The binder covers a mostly helical surface of the SurA N-terminal domain-containing protein from the Parcubacteria group, where a small hydrophobic patch lies among basic side chains, with an acidic edge at one end.

Target sequence: MGFFSFLFGTGTSSASKIDTVEYQISKQEIERLVSRMKIKSLDAGEEKLIERIIERRRLGDGKISLRQIDEALKKLEFQKSISQYDRKGVMRVFTEYFQNKFG

The starting design is an 87-residue minibinder: SEEEEEEEEALEDLLAALLYVKKLAREQGFSEEEAQRRIRRVLRAFAEQGMLKPSMYPEVYEFILNNFGEKYVRVFLEVLAEIEAAQ

The two are predicted to dock like this:
């Protein structure tokens, strides 16, 4: 819990609630997670683009945060490649994965 | 490098634009001819902006083949031939 969390509290309506902690995740694990999401509105091409954009956002040490994933997915949503509901579904998958593995 | 980051961003943007055409085609029931015309328009627009570079061609080729099929690969190759002829 950081200084900023103290000042603004948890759950503020206008502040981002998306975790900025960077977690280790391999290219192979990203591909596994995305291929197993079972989001009905996404086809294989969309899943591949999601895999690609997340993999490219990994830092040089192989780490990525949920905020970075969300920002990448918001770009795809703005471009209308995925819906808001698709983005939230993908975010739920990665959030659950990080919580289970590192939480 | 900044050049590599710009190129990768252009690739992401192009693939996203192609997926949008695919989504519209599905939702609106585009004829094959209409879908090909829109794919050509996207590819030409990216090329004119300098956002379709030779280093991207293998990935764009595979993406179009897998998501649209061989007829659309021909559209891509036609655009590439037009670019080369204009040089």

The binder's first helix crosses target Leu49 and Ile53, between basic Arg52, Arg56 and Lys75 and acidic Asp43 and Glu46. All structures and binding effects here come from computation rather than experiment. Each variant is made from, and compared with, the best design so far, called the parent.

The first variant combines E12L and L15M. Binder Glu12 rests against target Ile53 and Arg56 and forms salt bridges with Arg56, Arg57 and Lys75, while binder Leu15 touches target Leu49. The variant ties with the parent in silico and is not kept. Leu12 meets target Leu49, Arg52 and Arg56, Met15 stays on Leu49, and binder Glu5 and Glu9 engage Arg56. These contacts may offset the lost salt bridges.

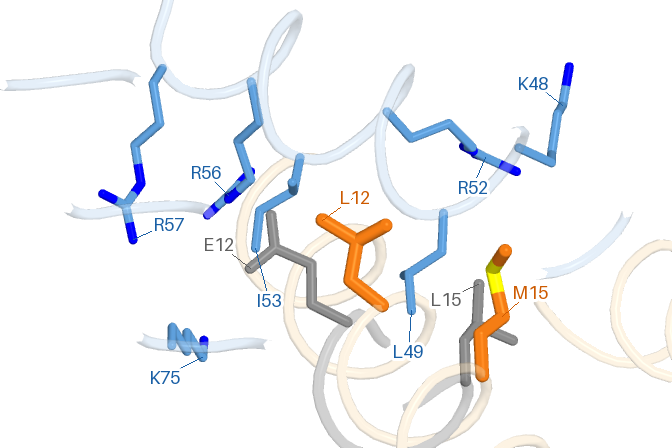
E12L and L15M near target Leu49, Arg52 and Arg56, with old side chains gray, new ones orange and target residues blue. Only one of the repeated predictions is pictured each time, with dashes for its possible hydrogen bonds; only those that persist from model to model count as bonds in the text.

E12L next comes with Q49K, replacing the salt-bridging Glu12 and a helix 2 glutamine with no steady target contact. The predicted effect is negative. Leu12 lies against target Arg52, Ile53 and Arg56, and binder Lys49 stays off the interface. Hydrophobic contact may be a poor substitute for charge pairing here, though Q49K could contribute.

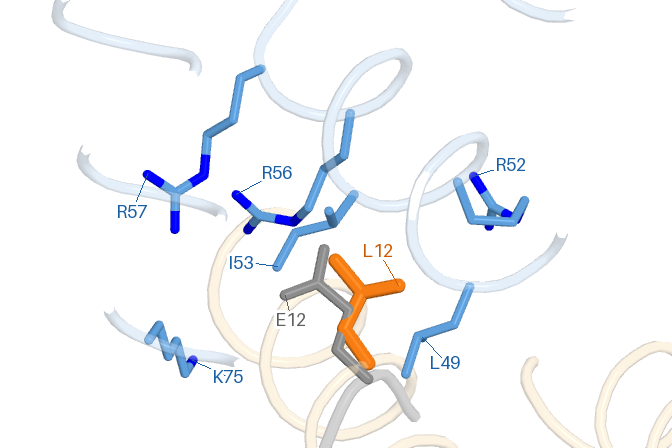
E12L beside target Arg52, Ile53 and Arg56.

E8M, D13K and Y20Q all change helix 1. Glu8 pairs with target Arg52 and leans on Arg56, Asp13 pairs with target Lys75 and hydrogen-bonds to Gln79, and Tyr20 touches target Lys80. This variant underperforms badly in silico, and no reliable complex emerges. Removing two acids and putting a lysine opposite Lys75 probably spoils the charge match.

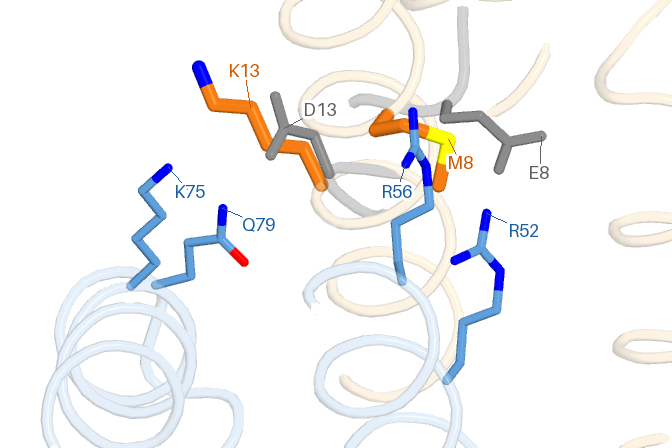
E8M and D13K with target Arg52, Arg56, Lys75 and Gln79.

Another variant joins E12L, at the glutamate bridging target Arg56, Arg57 and Lys75, to Q28E, at a noncontacting site in helix 1. The predicted effect is strongly negative. The binder cannot be placed with confidence, so contacts do not explain why this pair fares so much worse than the earlier E12L combinations.

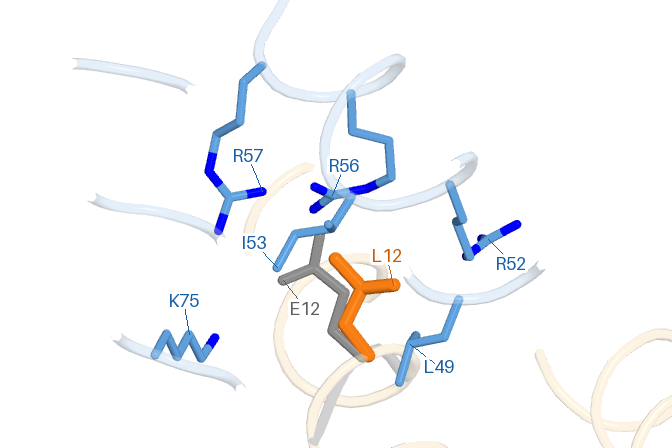
E12L laid onto the parent's pose, near target Arg56, Arg57 and Lys75.

L15M and K53H alter the leucine touching target Leu49 and a binder loop lysine with no lasting partner on the target. In silico the variant outperforms the parent, and both mutations are carried forward. Met15 spans target Lys48, Leu49 and Arg52. Binder Phe63 now reaches target Gly45, and binder Glu12 gains Leu49 while losing its bridge to Lys75. Flexible methionine may spread over the patch better than leucine, although it touches only Leu49 when paired with E12L, and K53H may share the credit.

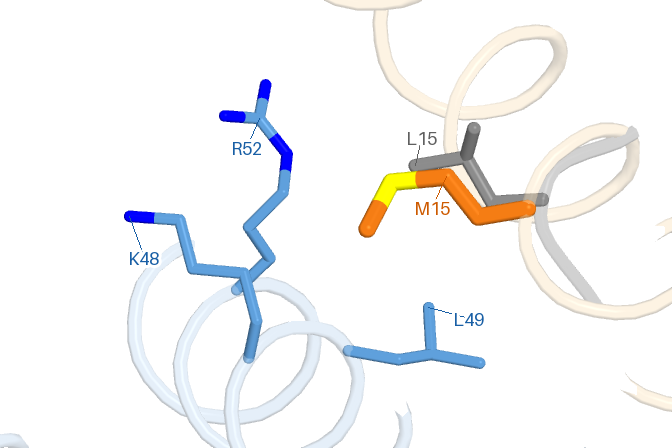
L15M with target Lys48, Leu49 and Arg52.

On this parent, E12L is combined with Q36A and I83V. Glu12 touches target Leu49 and Ile53 and pairs with Arg56 and Arg57, whereas binder Gln36 (helix 2) and Ile83 (helix 4) make no regular contact. The variant underperforms in silico. Leu12 sits on the patch and reaches target Arg52, but binder Leu11 and Met15 lose that arginine, suggesting that leucine gives up salt bridges merely to redistribute packing.

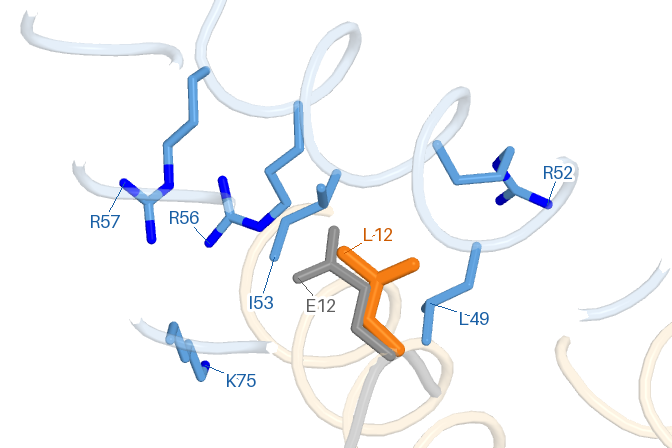
E12L among target Leu49, Arg52, Ile53 and Arg56.

E5M, E12W and M15E replace two glutamates paired with target Arg56 and the methionine covering target Lys48, Leu49 and Arg52. The predicted effect is large and negative, with no dependable binding geometry. Lost salt bridges, a bulky tryptophan and a charge placed against hydrophobic Leu49 are all plausible causes.

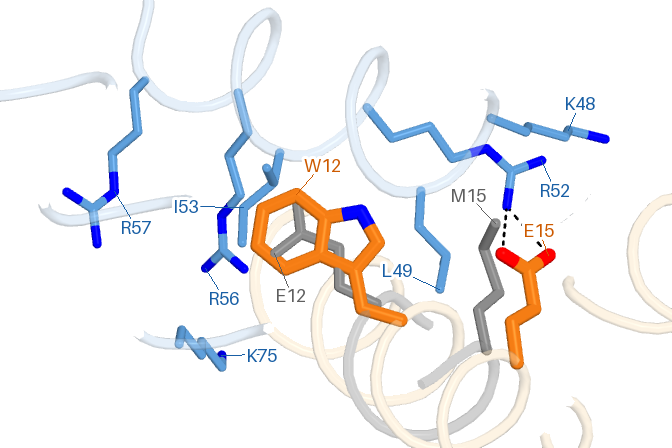
E12W and M15E near target Lys48, Leu49, Arg52 and Arg56.

D13L and L19M change the aspartate held by target Lys75 and Gln79 and the leucine lying on target Gly45, Glu46 and Leu49. The pair underperforms by a wide margin in silico, leaving the binder's position uncertain. Leucine cannot reproduce the aspartate's polar bonds, and methionine may fit less well at position 19.

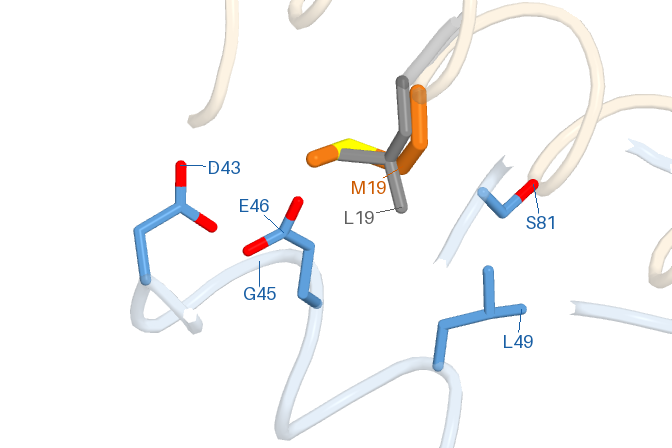
L19M beside target Gly45, Glu46 and Leu49.

E12R, M15I and K22L act along helix 1, where Glu12 pairs with target Arg56 and Arg57, Met15 covers target Leu49, and Lys22 pairs with target Asp43. A strongly negative effect is predicted, and the model finds no convincing arrangement. Arg12 probably repels the target's arginines, while branched isoleucine suits a helix less well and Leu22 cannot form a salt bridge.

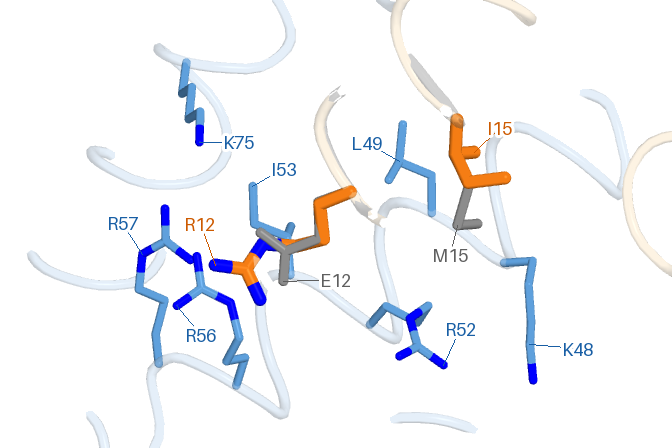
E12R and M15I laid onto the parent's pose, near target Leu49, Arg56 and Arg57.

D13E and K71R both preserve charge. Asp13 contacts target Lys75 and Gln79, while binder Lys71 in helix 4 has no consistent target contact. In silico, the variant greatly underperforms and yields no trustworthy complex. Every variant that replaces Asp13 fares this way, hinting that length matters there as well as charge, though each carries other mutations.

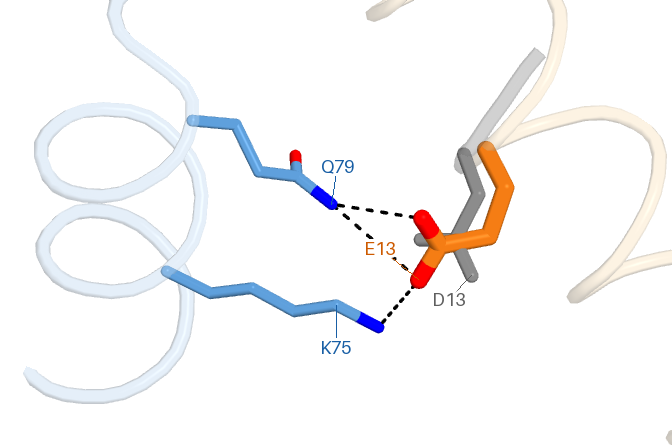
D13E with target Lys75 and Gln79.

E7A and E32S remove acids from helices 1 and 2, neither in steady contact with the target. The predicted effect is neutral, and the parent stays. The new residues are equally uninvolved, which suggests tolerant positions, and an added contact between binder Leu19 and target Ser81 brings no evident gain.

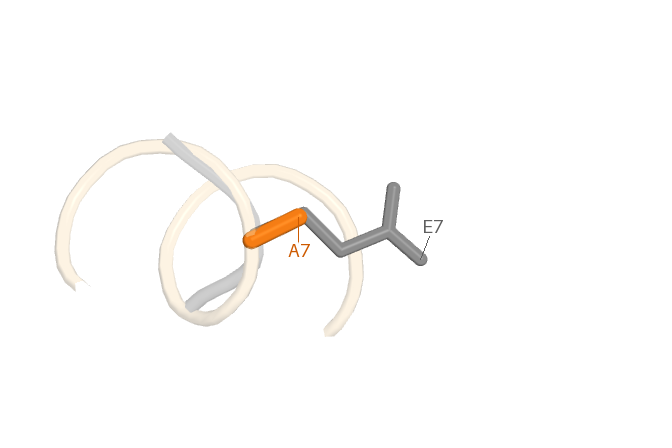
E7A, with no target residue close enough to draw.

E12L is then paired with R74Q, replacing the partner of target Arg56 and Arg57 and a noncontacting helix 4 arginine. This combination underperforms in silico. Leu12 touches target Leu49, Arg52, Ile53 and Arg56, while binder Leu11 and Met15 again lose Arg52. Binder Glu5 and Glu9 gain polar bonds to Arg56, apparently without making up the loss.

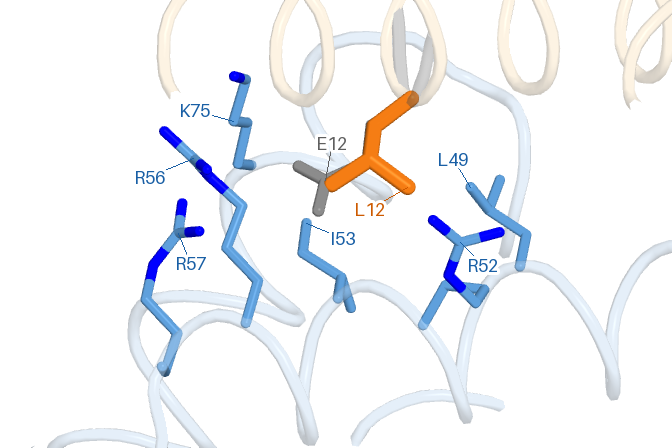
E12L with target Leu49, Arg52, Arg56 and Arg57.

E8K and F63R replace the glutamate paired with target Arg52 and the helix 3 phenylalanine resting on target Gly45. The predicted effect is sharply negative, and the binder has no well-defined placement. Lys8 would face like charges, and Arg63 would put a charge where an aromatic ring lay against the target's backbone, so either could be responsible.

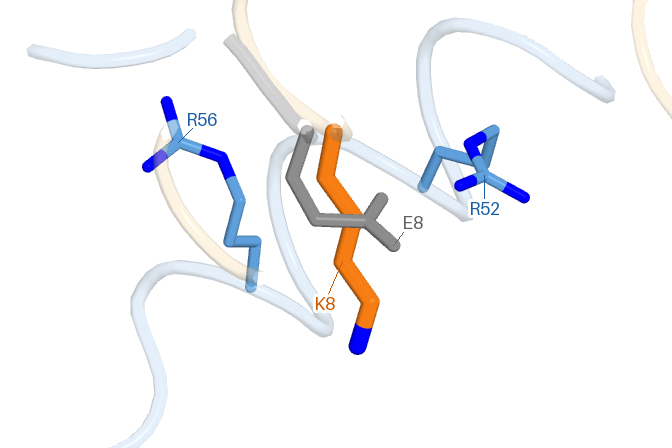
E8K laid onto the parent's pose, beside target Arg52 and Arg56.

L11K, E59I and F63L involve helices 1 and 3. Leu11 leans on target Arg52, Glu59 forms a salt bridge with it, and Phe63 covers target Gly45. The variant underperforms heavily in silico. Lys11 brings a positive charge close to Arg52, Ile59 touches that arginine without balancing its charge, and Leu63 loses contact with the target. Repulsion around Arg52 and reduced packing probably both contribute.

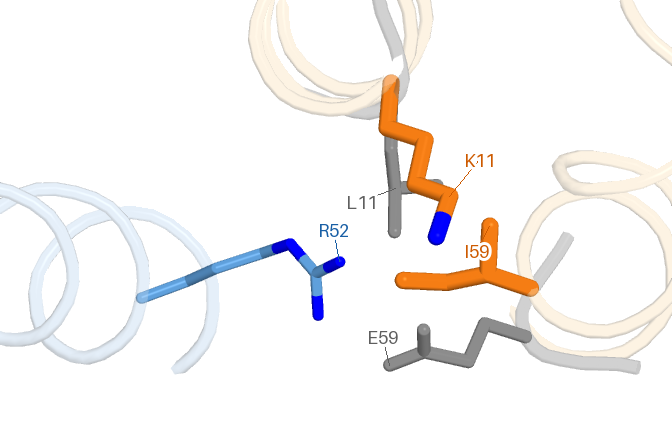
L11K and E59I around target Arg52.

Q28E and R41E change binder positions in helices 1 and 2 that make no sustained target contact. The predicted effect is positive, and this variant becomes the parent. Neither glutamate gains a partner, so contacts do not explain the result. A more negative binder may suit the basic site at long range. Q28E also appears in a much poorer variant with E12L, so its own contribution is unclear.

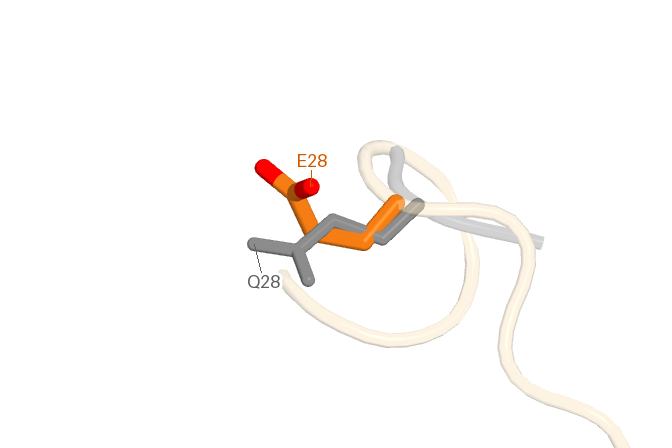
Q28E, with no target residue near enough to show.

E27S, N66D and I83V fall in helices 1, 3 and 4, all without stable target contacts. The variant outperforms the parent in silico and is kept. The new side chains remain off the interface, while binder Arg26 regains the salt bridge to target Asp43 seen in the starting design. Net charge is unchanged, so a subtle shift in helix position or local charge is one possible reason.

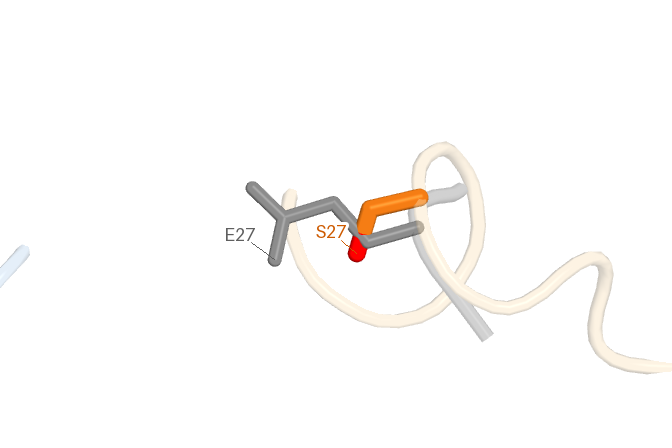
E27S, with no target residue within drawing range.

The best design carries L15M, E27S, Q28E, R41E, K53H, N66D and I83V. It far outperforms the starting design in silico, and its interface is predicted with confidence.

Final sequence: SEEEEEEEEALEDLMAALLYVKKLARSEGFSEEEAQRRIREVLRAFAEQGMLHPSMYPEVYEFILDNFGEKYVRVFLEVLAEVEAAQ

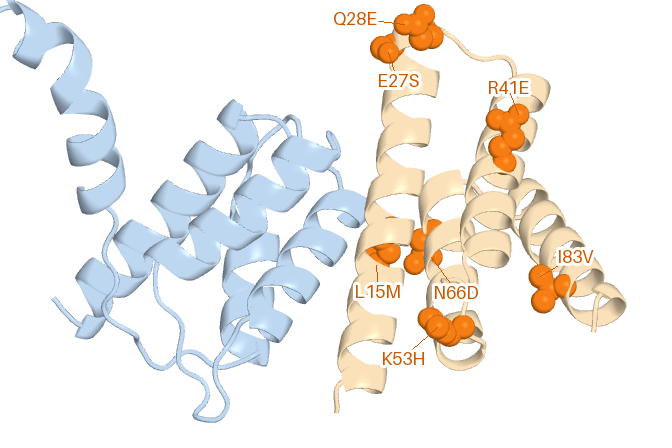
The final complex, with the target pale blue, the binder pale orange and side chains that differ from the start as orange spheres.

Against this target, the predictions favor a helix with a hydrophobic middle and charges matched to either side. Binder Met15 and Leu19 cover target Leu49, supported by Phe63 on target Gly45, Ala16 on target Gln79 and Tyr20 on target Lys80. The basic side calls for acids: binder Glu8 and Glu59 for target Arg52, Glu12 for target Arg56, and Glu9 and the short Asp13 for target Lys75. The acidic edge pairs with bases: binder Lys22 and Arg26 for target Asp43, and Lys23 for target Glu46. Extra negative charge outside the interface may help.

Because the mutations come in groups, individual preferences remain inferences. The predictions disfavor variants with positive charges at binder positions 8, 11, 12 or 13, a charged residue at 15 or 63, or a replacement for Asp13, and they show no advantage in trading Glu12's salt bridges for hydrophobic contact.